User: A helical minibinder has to cover an oily, aromatic patch whose rim carries both positive and negative side chains. It needs grease in the middle and the right charges at the edge, without burying a charge that has no partner. The target is the STAS/SEC14 domain-containing protein from Maribacter, or perhaps one domain of it.
Target sequence: MGWKSEYNNVENIMELTLEGVMDFKTLTEAIFIIVESAKNHNTVKYLADCRLVMTEFGRGQIFELINRFFPEWDIPIGSIVSIIEPKDIDAKTKAEFYVYAVKKLGWDADIFPNRKRALEWLNKH
Starting binder, the first template: MKKYSKLSDEDLIDILKYYVETPDDSEDVDEDFDELFKLIYEELGGAKGLSEETKKKLEEIYDDYFNQ

The two are predicted to dock like this:
């Protein structure tokens, strides 16, 4: 279980990798940290590698994250998020819900089967 | 009650509809739906703030979920 973040200086994007069993508290901490790092590097582009994650939270908690926490963190509304889809079906359903909900906030977001396609889409912006 | 979301009322209803229309294998799907429904219900104004039209829409969504 765990996560890590890296700034990809070649592509000027923040990369988040999620792995193992992820609970809502840890997810919230990870996203807050990567958002702060994105601001420090002057980027609004994120790549989330979710291939090996399993989730211990529901879509209600994803909604709470997007609706209650994101506004408090001053995340730029025009953020661009590319997700490498989870292999776990339950986690994939959660990621798809996340994409749908953040697009309602005006973010550009999508989910992809592999890293190559996720990066290609992100670089078109 | 003050609304803290950037999501419009229509966006909130769309998110509920998306949930109902999306297949899900999770063992806790009904509990997850109840949690989401309550959160959106309160965001839309709750019992005192909802129009009759919006209450009807929400009742239809709730019924659609549990009568599938």
């Amino acid at each position: 279980m765990g996560w890590k973040s890296e700034y990809n200086n070649v592509e000027n994007i923040m990369e988040l990798t999620l792995e193992g069993v992820m609970d809502f508290k840890t997810l919230t901490e990870a996203i807050f940290i990567i958002v702060e790092s994105a601001k420090n590097h002057n980027t609004v582009k994120y790549l989330a590698d979710c291939r090996l994650v399993m989730t211990e939270f529901g879509r209600g908690q994803i909604f709470e994250l997007i609706n209650r926490f994101f506004p408090e963190w001053d995340i730029p509304i025009g953020s661009i998020v590319s997700i490498i889809e989870p292999k776990d079906i339950d986690a994939k359903t959660k990621a798809e819900f996340y994409v749908y909900a953040v697009k309602k906030l005006g973010w550009d977001a999508d989910i992809f089967p592999n890293r190559k396609r996720a990066l290609e889409w992100l670089n078109k912006h | 009650m003050k609304k803290y979301s950037k999501l419009s009322d229509e966006d909130l209803i769309d998110i509920l509809k998306y949930y109902v229309e999306t297949p899900d294998d999770s063992e806790d799907v009904d509990e997850d739906f109840d949690e989401l429904f309550k959160l959106i219900y309160e965001e839309l104004g709750g019992a005192k703030g909802l129009s009759e039209e919006t209450k009807k829409k929400l009742e239809e969504i709730y019924d659609d979920y549990f009568n599938q």

Expert: On the target, Phe63, Phe97, Tyr100 and Ala101 form the oily part. Arg59, Arg68 and Lys104 supply positive charge nearby, while Glu64, Asp74 and Asp90 supply negative charge. The binder lays two helices and a leading loop over this surface. All of this is computed, not measured: both the structures and the binding changes come from a structure prediction model's view of each variant's interface.

User: The first candidate carries I40T. Ile40 is on the binder's second helix and rests against the target's Phe63. Is the effect on interface affinity enhancing, neutral or detrimental?

Expert: Detrimental, by prediction. Thr40 hardly reaches Phe63. Elsewhere, the binder's Asp32 loses its salt bridge with target Arg59, Leu36 loses Phe97 and Leu39 loses Gly60. A likely reason is that threonine is smaller and more polar than isoleucine, so it offers less grease to an aromatic ring. The template stays as it was.

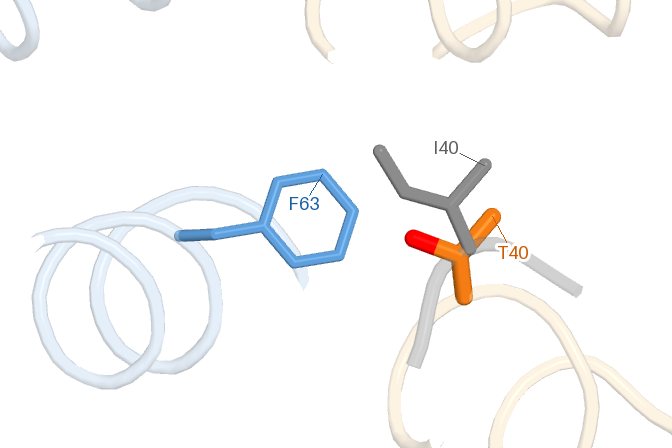
I40T in close-up, with the old side chain gray, the new one orange and the target's Phe63 blue. The close-ups each come from a single predicted structure, whose polar contacts are dashed; the text counts only contacts that most of the models share.

User: Next is D32L, also on the second helix. Asp32 lies against target Gly58 and Arg59, forms a salt bridge with Arg59, and hydrogen-bonds to the backbone of Arg59 and Gly60. Does the mutation damage binding to the target?

Expert: It does; predicted binding suffers badly. The model gives no trustworthy placement for this variant, so no new contacts can be read. Leucine has no charge to offer Arg59 and cannot replace the side-chain hydrogen bonds, which probably accounts for much of the loss. The template is unchanged.

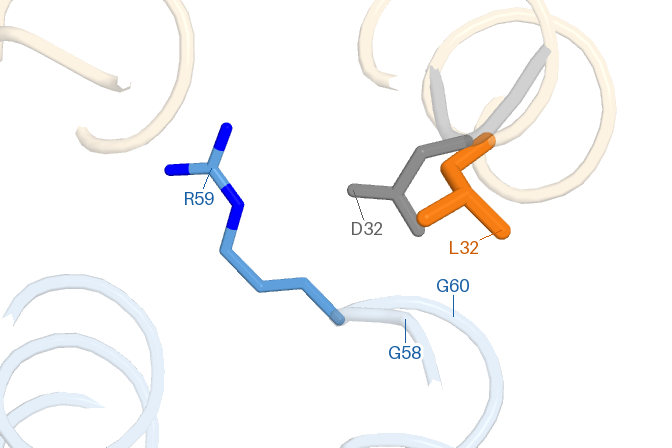
D32L, laid onto the earlier design's pose, with target residues Gly58, Arg59 and Gly60.

User: Now Y19I, on the first helix. Tyr19 lies against target Arg59 and hydrogen-bonds to it. Good idea or bad idea for binding?

Expert: Neither, really. Predicted binding holds about steady. Ile19 touches both Arg59 and Phe97 of the target. Asp14 gains a hydrogen bond from its backbone to Tyr100, and Ser26 gains one to Asp90. Against that, Ile15 loses Ala101 and Lys104, and Leu36 loses Phe97. These gains and losses may roughly cancel. The template keeps Tyr19.

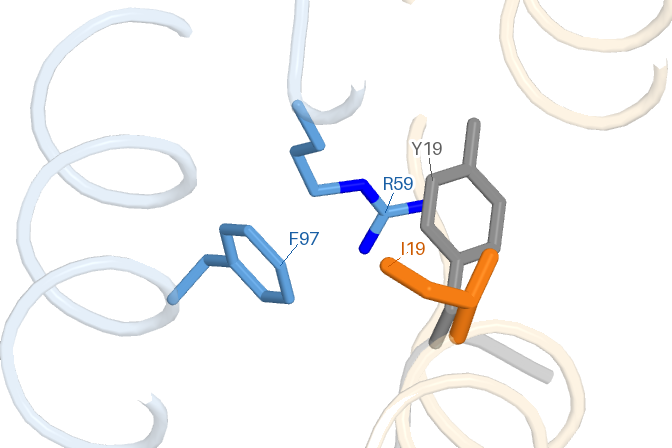
Y19I beside the target's Arg59 and Phe97.

User: What is the net effect on binding when the template is altered to give the S26E variant? Ser26 is in the loop between the helices and only grazes target Asp90.

Expert: No net effect is predicted. Glu26 makes no lasting contact with the target, while the binder's Leu39 picks up Glu64. A side chain that did little before and does little after plausibly leaves binding alone; an acid near Asp90 would have no attraction to it in any case. Ser26 stays in the template.

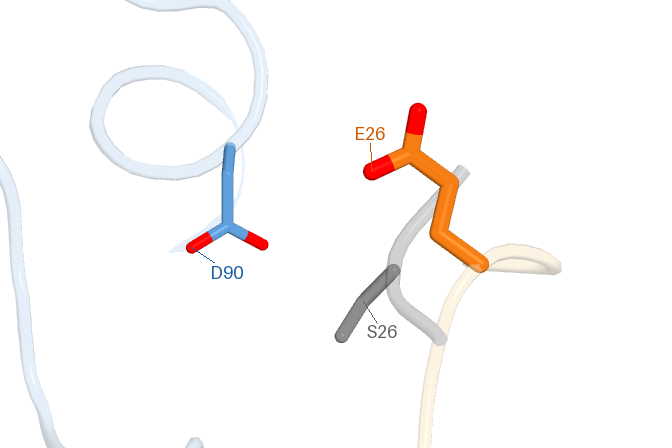
S26E near the target's Asp90.

User: The next candidate has D11F. Asp11 sits on the first helix against target Lys104. Would you call the effect on affinity enhancing, neutral or detrimental?

Expert: Detrimental, the model suggests. Phe11 covers Lys104 and Leu105, and Tyr4 gains a hydrogen bond to the backbone of Ile75. But Leu7 loses Lys104, and Ile15 loses both Phe63 and Lys104. The mutation also removes a negative charge beside a lysine, which may be part of the cost. The template does not change.

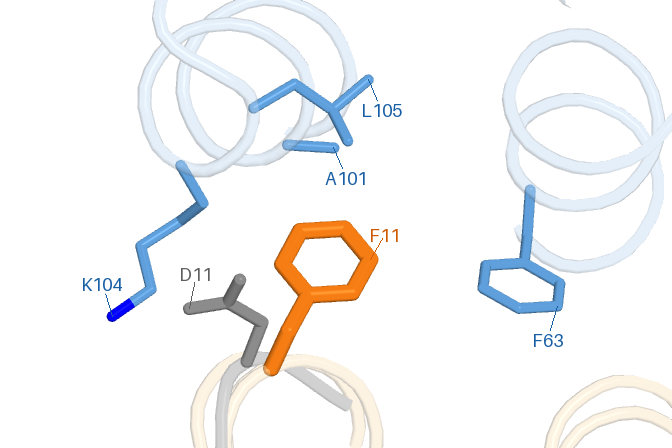
D11F with target residues Phe63, Ala101, Lys104 and Leu105.

User: Consider D24S, in the loop between the helices. Asp24 has a salt bridge with target Arg59 but also sits close to Asp90, which carries the same charge. Does the swap damage binding?

Expert: It doesn't; binding is predicted to improve. Ser24 touches Arg59 and Asp90 only lightly. The salt bridge is gone, but so is the clash of like charges, and relief from that repulsion may outweigh the lost attraction. D24S is carried forward, so the template now has Ser24.

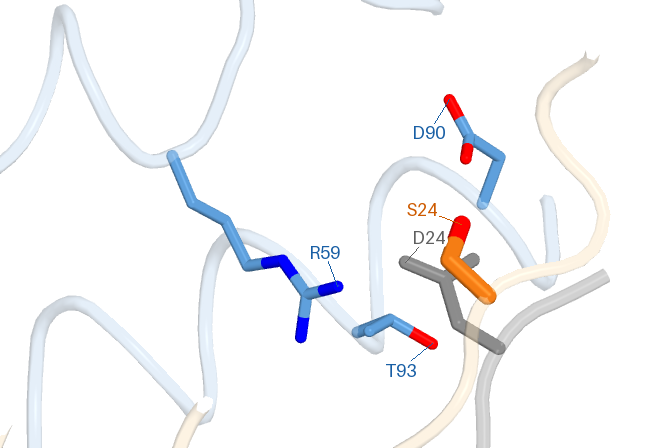
D24S with target residues Arg59, Asp90 and Thr93.

User: On that template, I15R: good idea or bad idea? Ile15 is on the first helix and touches target Phe63, Phe97, Tyr100, Ala101 and Lys104.

Expert: Bad idea; predicted binding drops sharply. The model cannot settle on a reliable pose, so Arg15 has no contacts worth describing. The probable trouble is a positive charge placed among oily residues and close to Lys104, which is positive too. Ile15 remains.

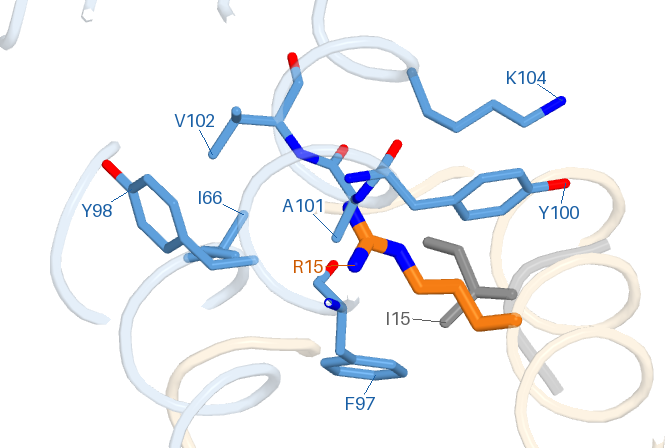
I15R, laid onto the earlier design's pose, with target residues Ile66, Phe97, Tyr98, Tyr100, Ala101, Val102 and Lys104.

User: Back to position 19, now with Y19F. In the current template, Tyr19 lies against target Arg59 and Phe97. What is the net effect on binding?

Expert: A net gain in binding, as predicted. Phe19 stays against Arg59 but gives up Phe97. Meanwhile Tyr4, in the leading loop, settles against Ile75 and Leu105 and hydrogen-bonds to the backbone of Pro76. Phenylalanine keeps the aromatic ring and drops a polar hydroxyl that had no hydrogen bond to the target in this template, which could help. The template now carries Ser24 and Phe19.

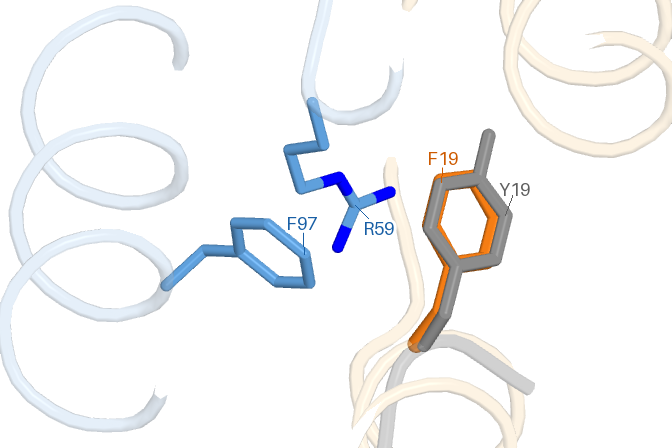
Y19F beside the target's Arg59 and Phe97.

User: And F19I, at the same position? Phe19 rests against target Arg59. Enhancing, neutral or detrimental?

Expert: Strongly detrimental, in the prediction. Ile19 touches Arg59 and Phe97, and the hydrogen bonds from Asp14's backbone to Tyr100 and from Ser26 to Asp90 appear. Tyr4, however, loses Leu105, Trp107 and its hydrogen bond to the backbone of Pro76. Isoleucine lacks an aromatic ring, but that alone doesn't explain so large a drop, since isoleucine roughly matched tyrosine here in the first template. Phe19 stays.

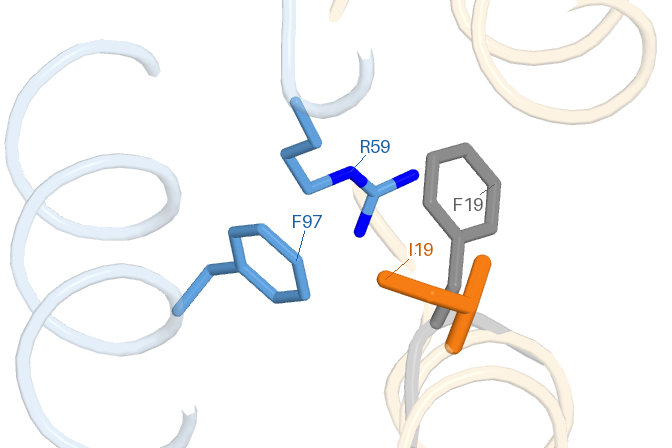
F19I beside the target's Arg59 and Phe97.

User: Turn to L39F on the second helix. Leu39 covers target Gly60 and Phe63. Does changing it damage binding?

Expert: It doesn't; the model expects tighter binding. Phe39 leaves Gly60 but spans Phe63, Glu64, Asn67 and Arg68. In the leading loop, Lys3 gains Pro71 and a salt bridge with Asp74, while Lys2 comes near the like-charged Arg68. Tyr4 loses its contacts with Ile75, Pro76 and Leu105. The larger aromatic side chain probably helps by covering more of the target. The template now has Ser24, Phe19 and Phe39.

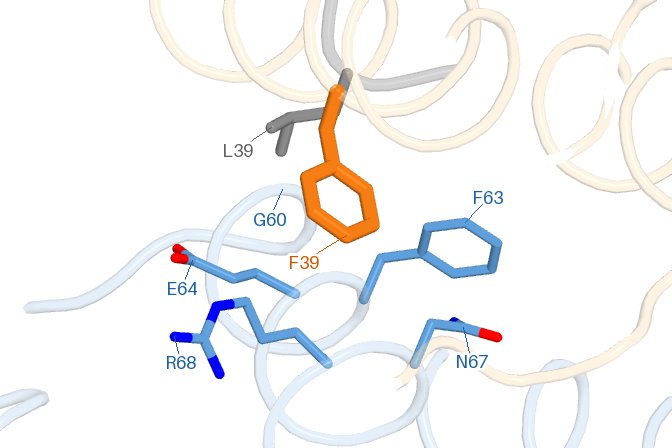
L39F with target residues Gly60, Phe63, Glu64, Asn67 and Arg68.

User: With those three in place, L36K: good idea or bad idea? Leu36 is on the second helix, against target Gly60, Phe63 and Phe97.

Expert: Bad idea; predicted binding falls steeply. No dependable pose emerges, so Lys36's contacts are unknown. Placing a charged side chain where leucine met two phenylalanines is the likely fault. Leu36 is kept.

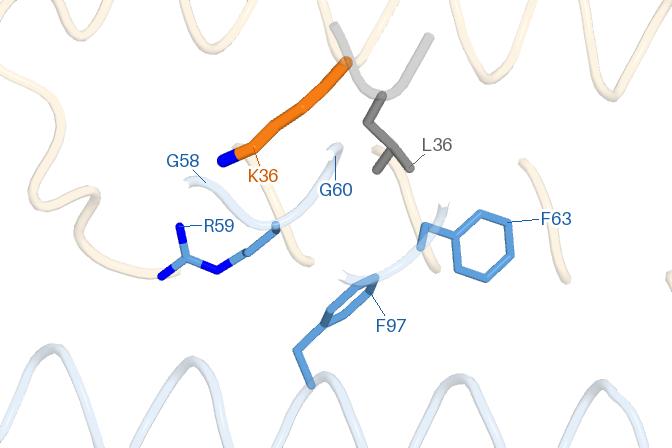
L36K with target residues Gly58, Arg59, Gly60, Phe63 and Phe97.

User: What is the net effect of F39W? Phe39 now covers target Phe63, Glu64, Asn67 and Arg68.

Expert: A net loss in predicted binding. Trp39 keeps Phe63, Glu64 and Arg68 but loses Asn67. Around it, Tyr4 trades Arg68 for Phe70 and Pro71, Lys3 loses Pro71, Ile15 gains Lys104, and Lys2 moves away from Arg68. The contacts don't clearly explain the result, though tryptophan's extra bulk may fit less well. Phe39 stays in the template.

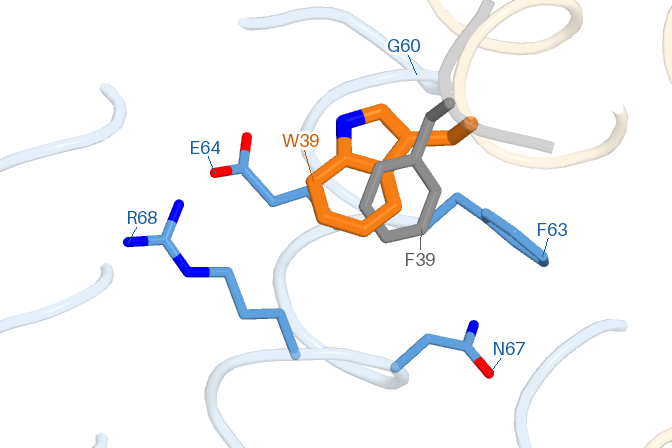
F39W with target residues Gly60, Phe63, Glu64, Asn67 and Arg68.

User: The next candidate is S5Q, in the leading loop. Ser5 pairs backbone to backbone with target Asn67, makes a further hydrogen bond to it, and touches Asn67 and Leu105. How would you classify the effect on affinity?

Expert: Neutral, according to the prediction. Gln5 keeps the backbone pairing, hydrogen-bonds to the backbone of Ile66, and reaches Pro71 as well as Asn67 and Leu105. Phe39 loses Arg68. One polar side chain replaces another and the backbone pairing survives, which fits a flat result. The template keeps Ser5.

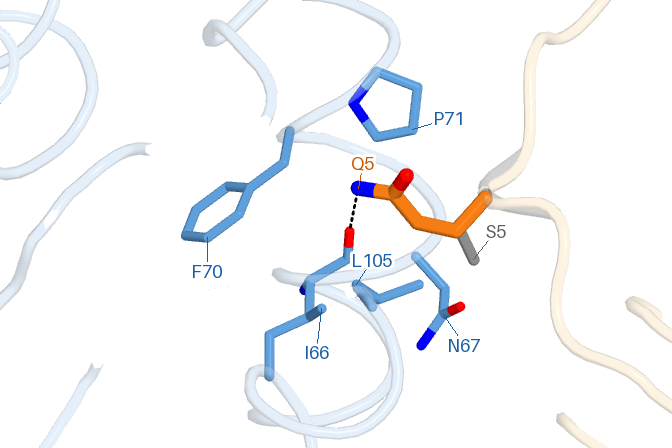
S5Q with target residues Ile66, Asn67, Phe70, Pro71 and Leu105.

User: Position 32 again, this time D32E. Asp32 still has its salt bridge with target Arg59, its contacts with Gly58 and Arg59, and its hydrogen bonds to the backbone of Arg59 and Gly60. Does lengthening the acid damage binding?

Expert: It doesn't; predicted binding is stable. Glu32 keeps the salt bridge, the contact with Gly58 and the hydrogen bond to Arg59's backbone. It loses the one to Gly60's backbone and comes near Asp90, a like charge. Keeping the negative charge beside Arg59 is probably what matters most. Asp32 remains.

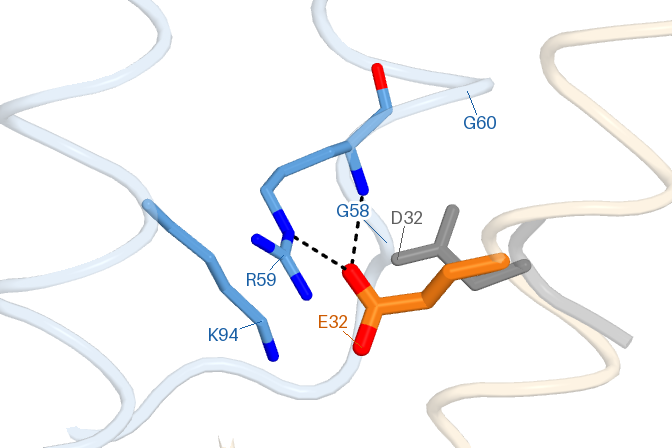
D32E with target residues Gly58, Arg59, Gly60 and Lys94.

User: E35K, then, on the second helix. Glu35 only brushes target Gln61. Good idea or bad?

Expert: Neither, really. Binding is predicted to hold steady. Lys35 makes no lasting contact with the target, so even a reversal of charge seems to matter little at a position that contributes so little. Glu35 stays.

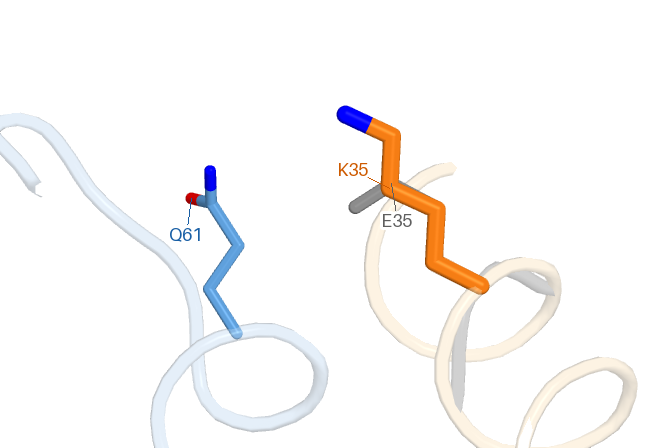
E35K near the target's Gln61.

User: And D32F? It would replace the same Asp32, with its salt bridge and backbone hydrogen bonds, by an aromatic ring. What is the net effect on binding?

Expert: A large net loss in predicted binding. Phe32 touches only Gly60. The salt bridge with Arg59 and the backbone hydrogen bonds vanish, and Leu36 loses Gly60 and Phe97. Ile15 gains Lys104, and Lys2 no longer crowds Arg68. As with leucine, an uncharged side chain can't answer Arg59, which is the likely reason. The template stands.

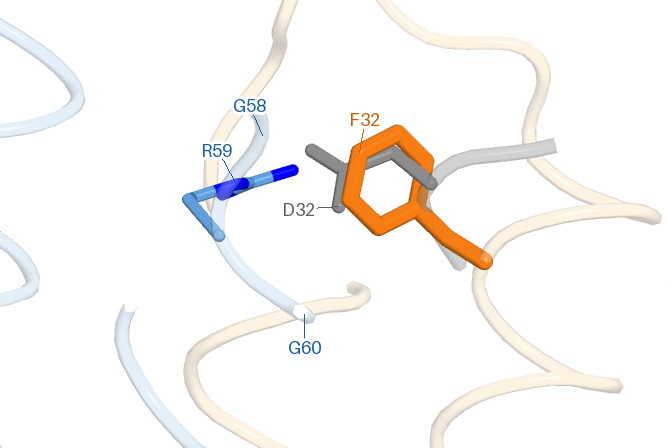
D32F with target residues Gly58, Arg59 and Gly60.

User: So which design is the overall best, and what does this target want from a binder?

Expert: The best is the template with D24S, Y19F and L39F, predicted to bind far better than the start. Each mutation improved the prediction when added alone to the template of its moment.
Final binder: MKKYSKLSDEDLIDILKYFVETPSDSEDVDEDFDELFKFIYEELGGAKGLSEETKKKLEEIYDDYFNQ

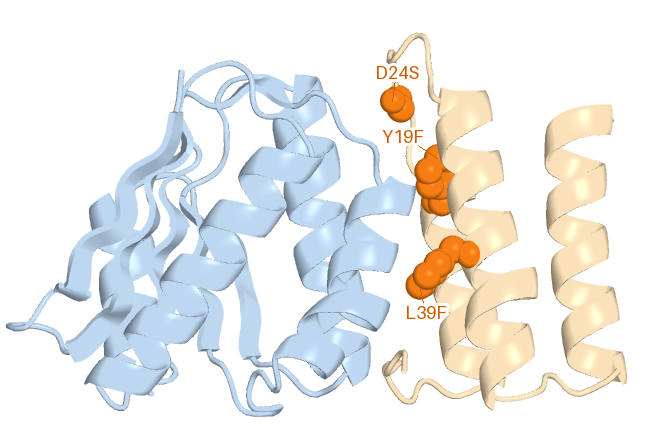
The whole final complex, target pale blue and binder pale orange, with the side chains that differ from the start as orange spheres.

Expert: The predictions favor grease at the center: isoleucine at binder positions 15 and 40 and leucine at 36, facing target Phe63 and, for 15 and 36, Phe97. Charge at 15 or 36 is the thing to avoid, and even the modest polarity of threonine costs something at 40. Position 39 favors phenylalanine over leucine, with tryptophan a step too far.

At the rim, position 32 wants an acid for target Arg59: aspartate and glutamate do about equally well, while leucine and phenylalanine fail badly. Aspartate at 11 suits Lys104 better than phenylalanine does. Yet an acid isn't welcome everywhere near Arg59, since at 24, close to Asp90, serine is preferred. Position 19 favors phenylalanine, though how much isoleucine costs there depends on the rest of the design. Positions 5, 26 and 35 tolerated the single change tried at each, so they look like freer places to vary. Whether any of these designs truly binds remains unknown.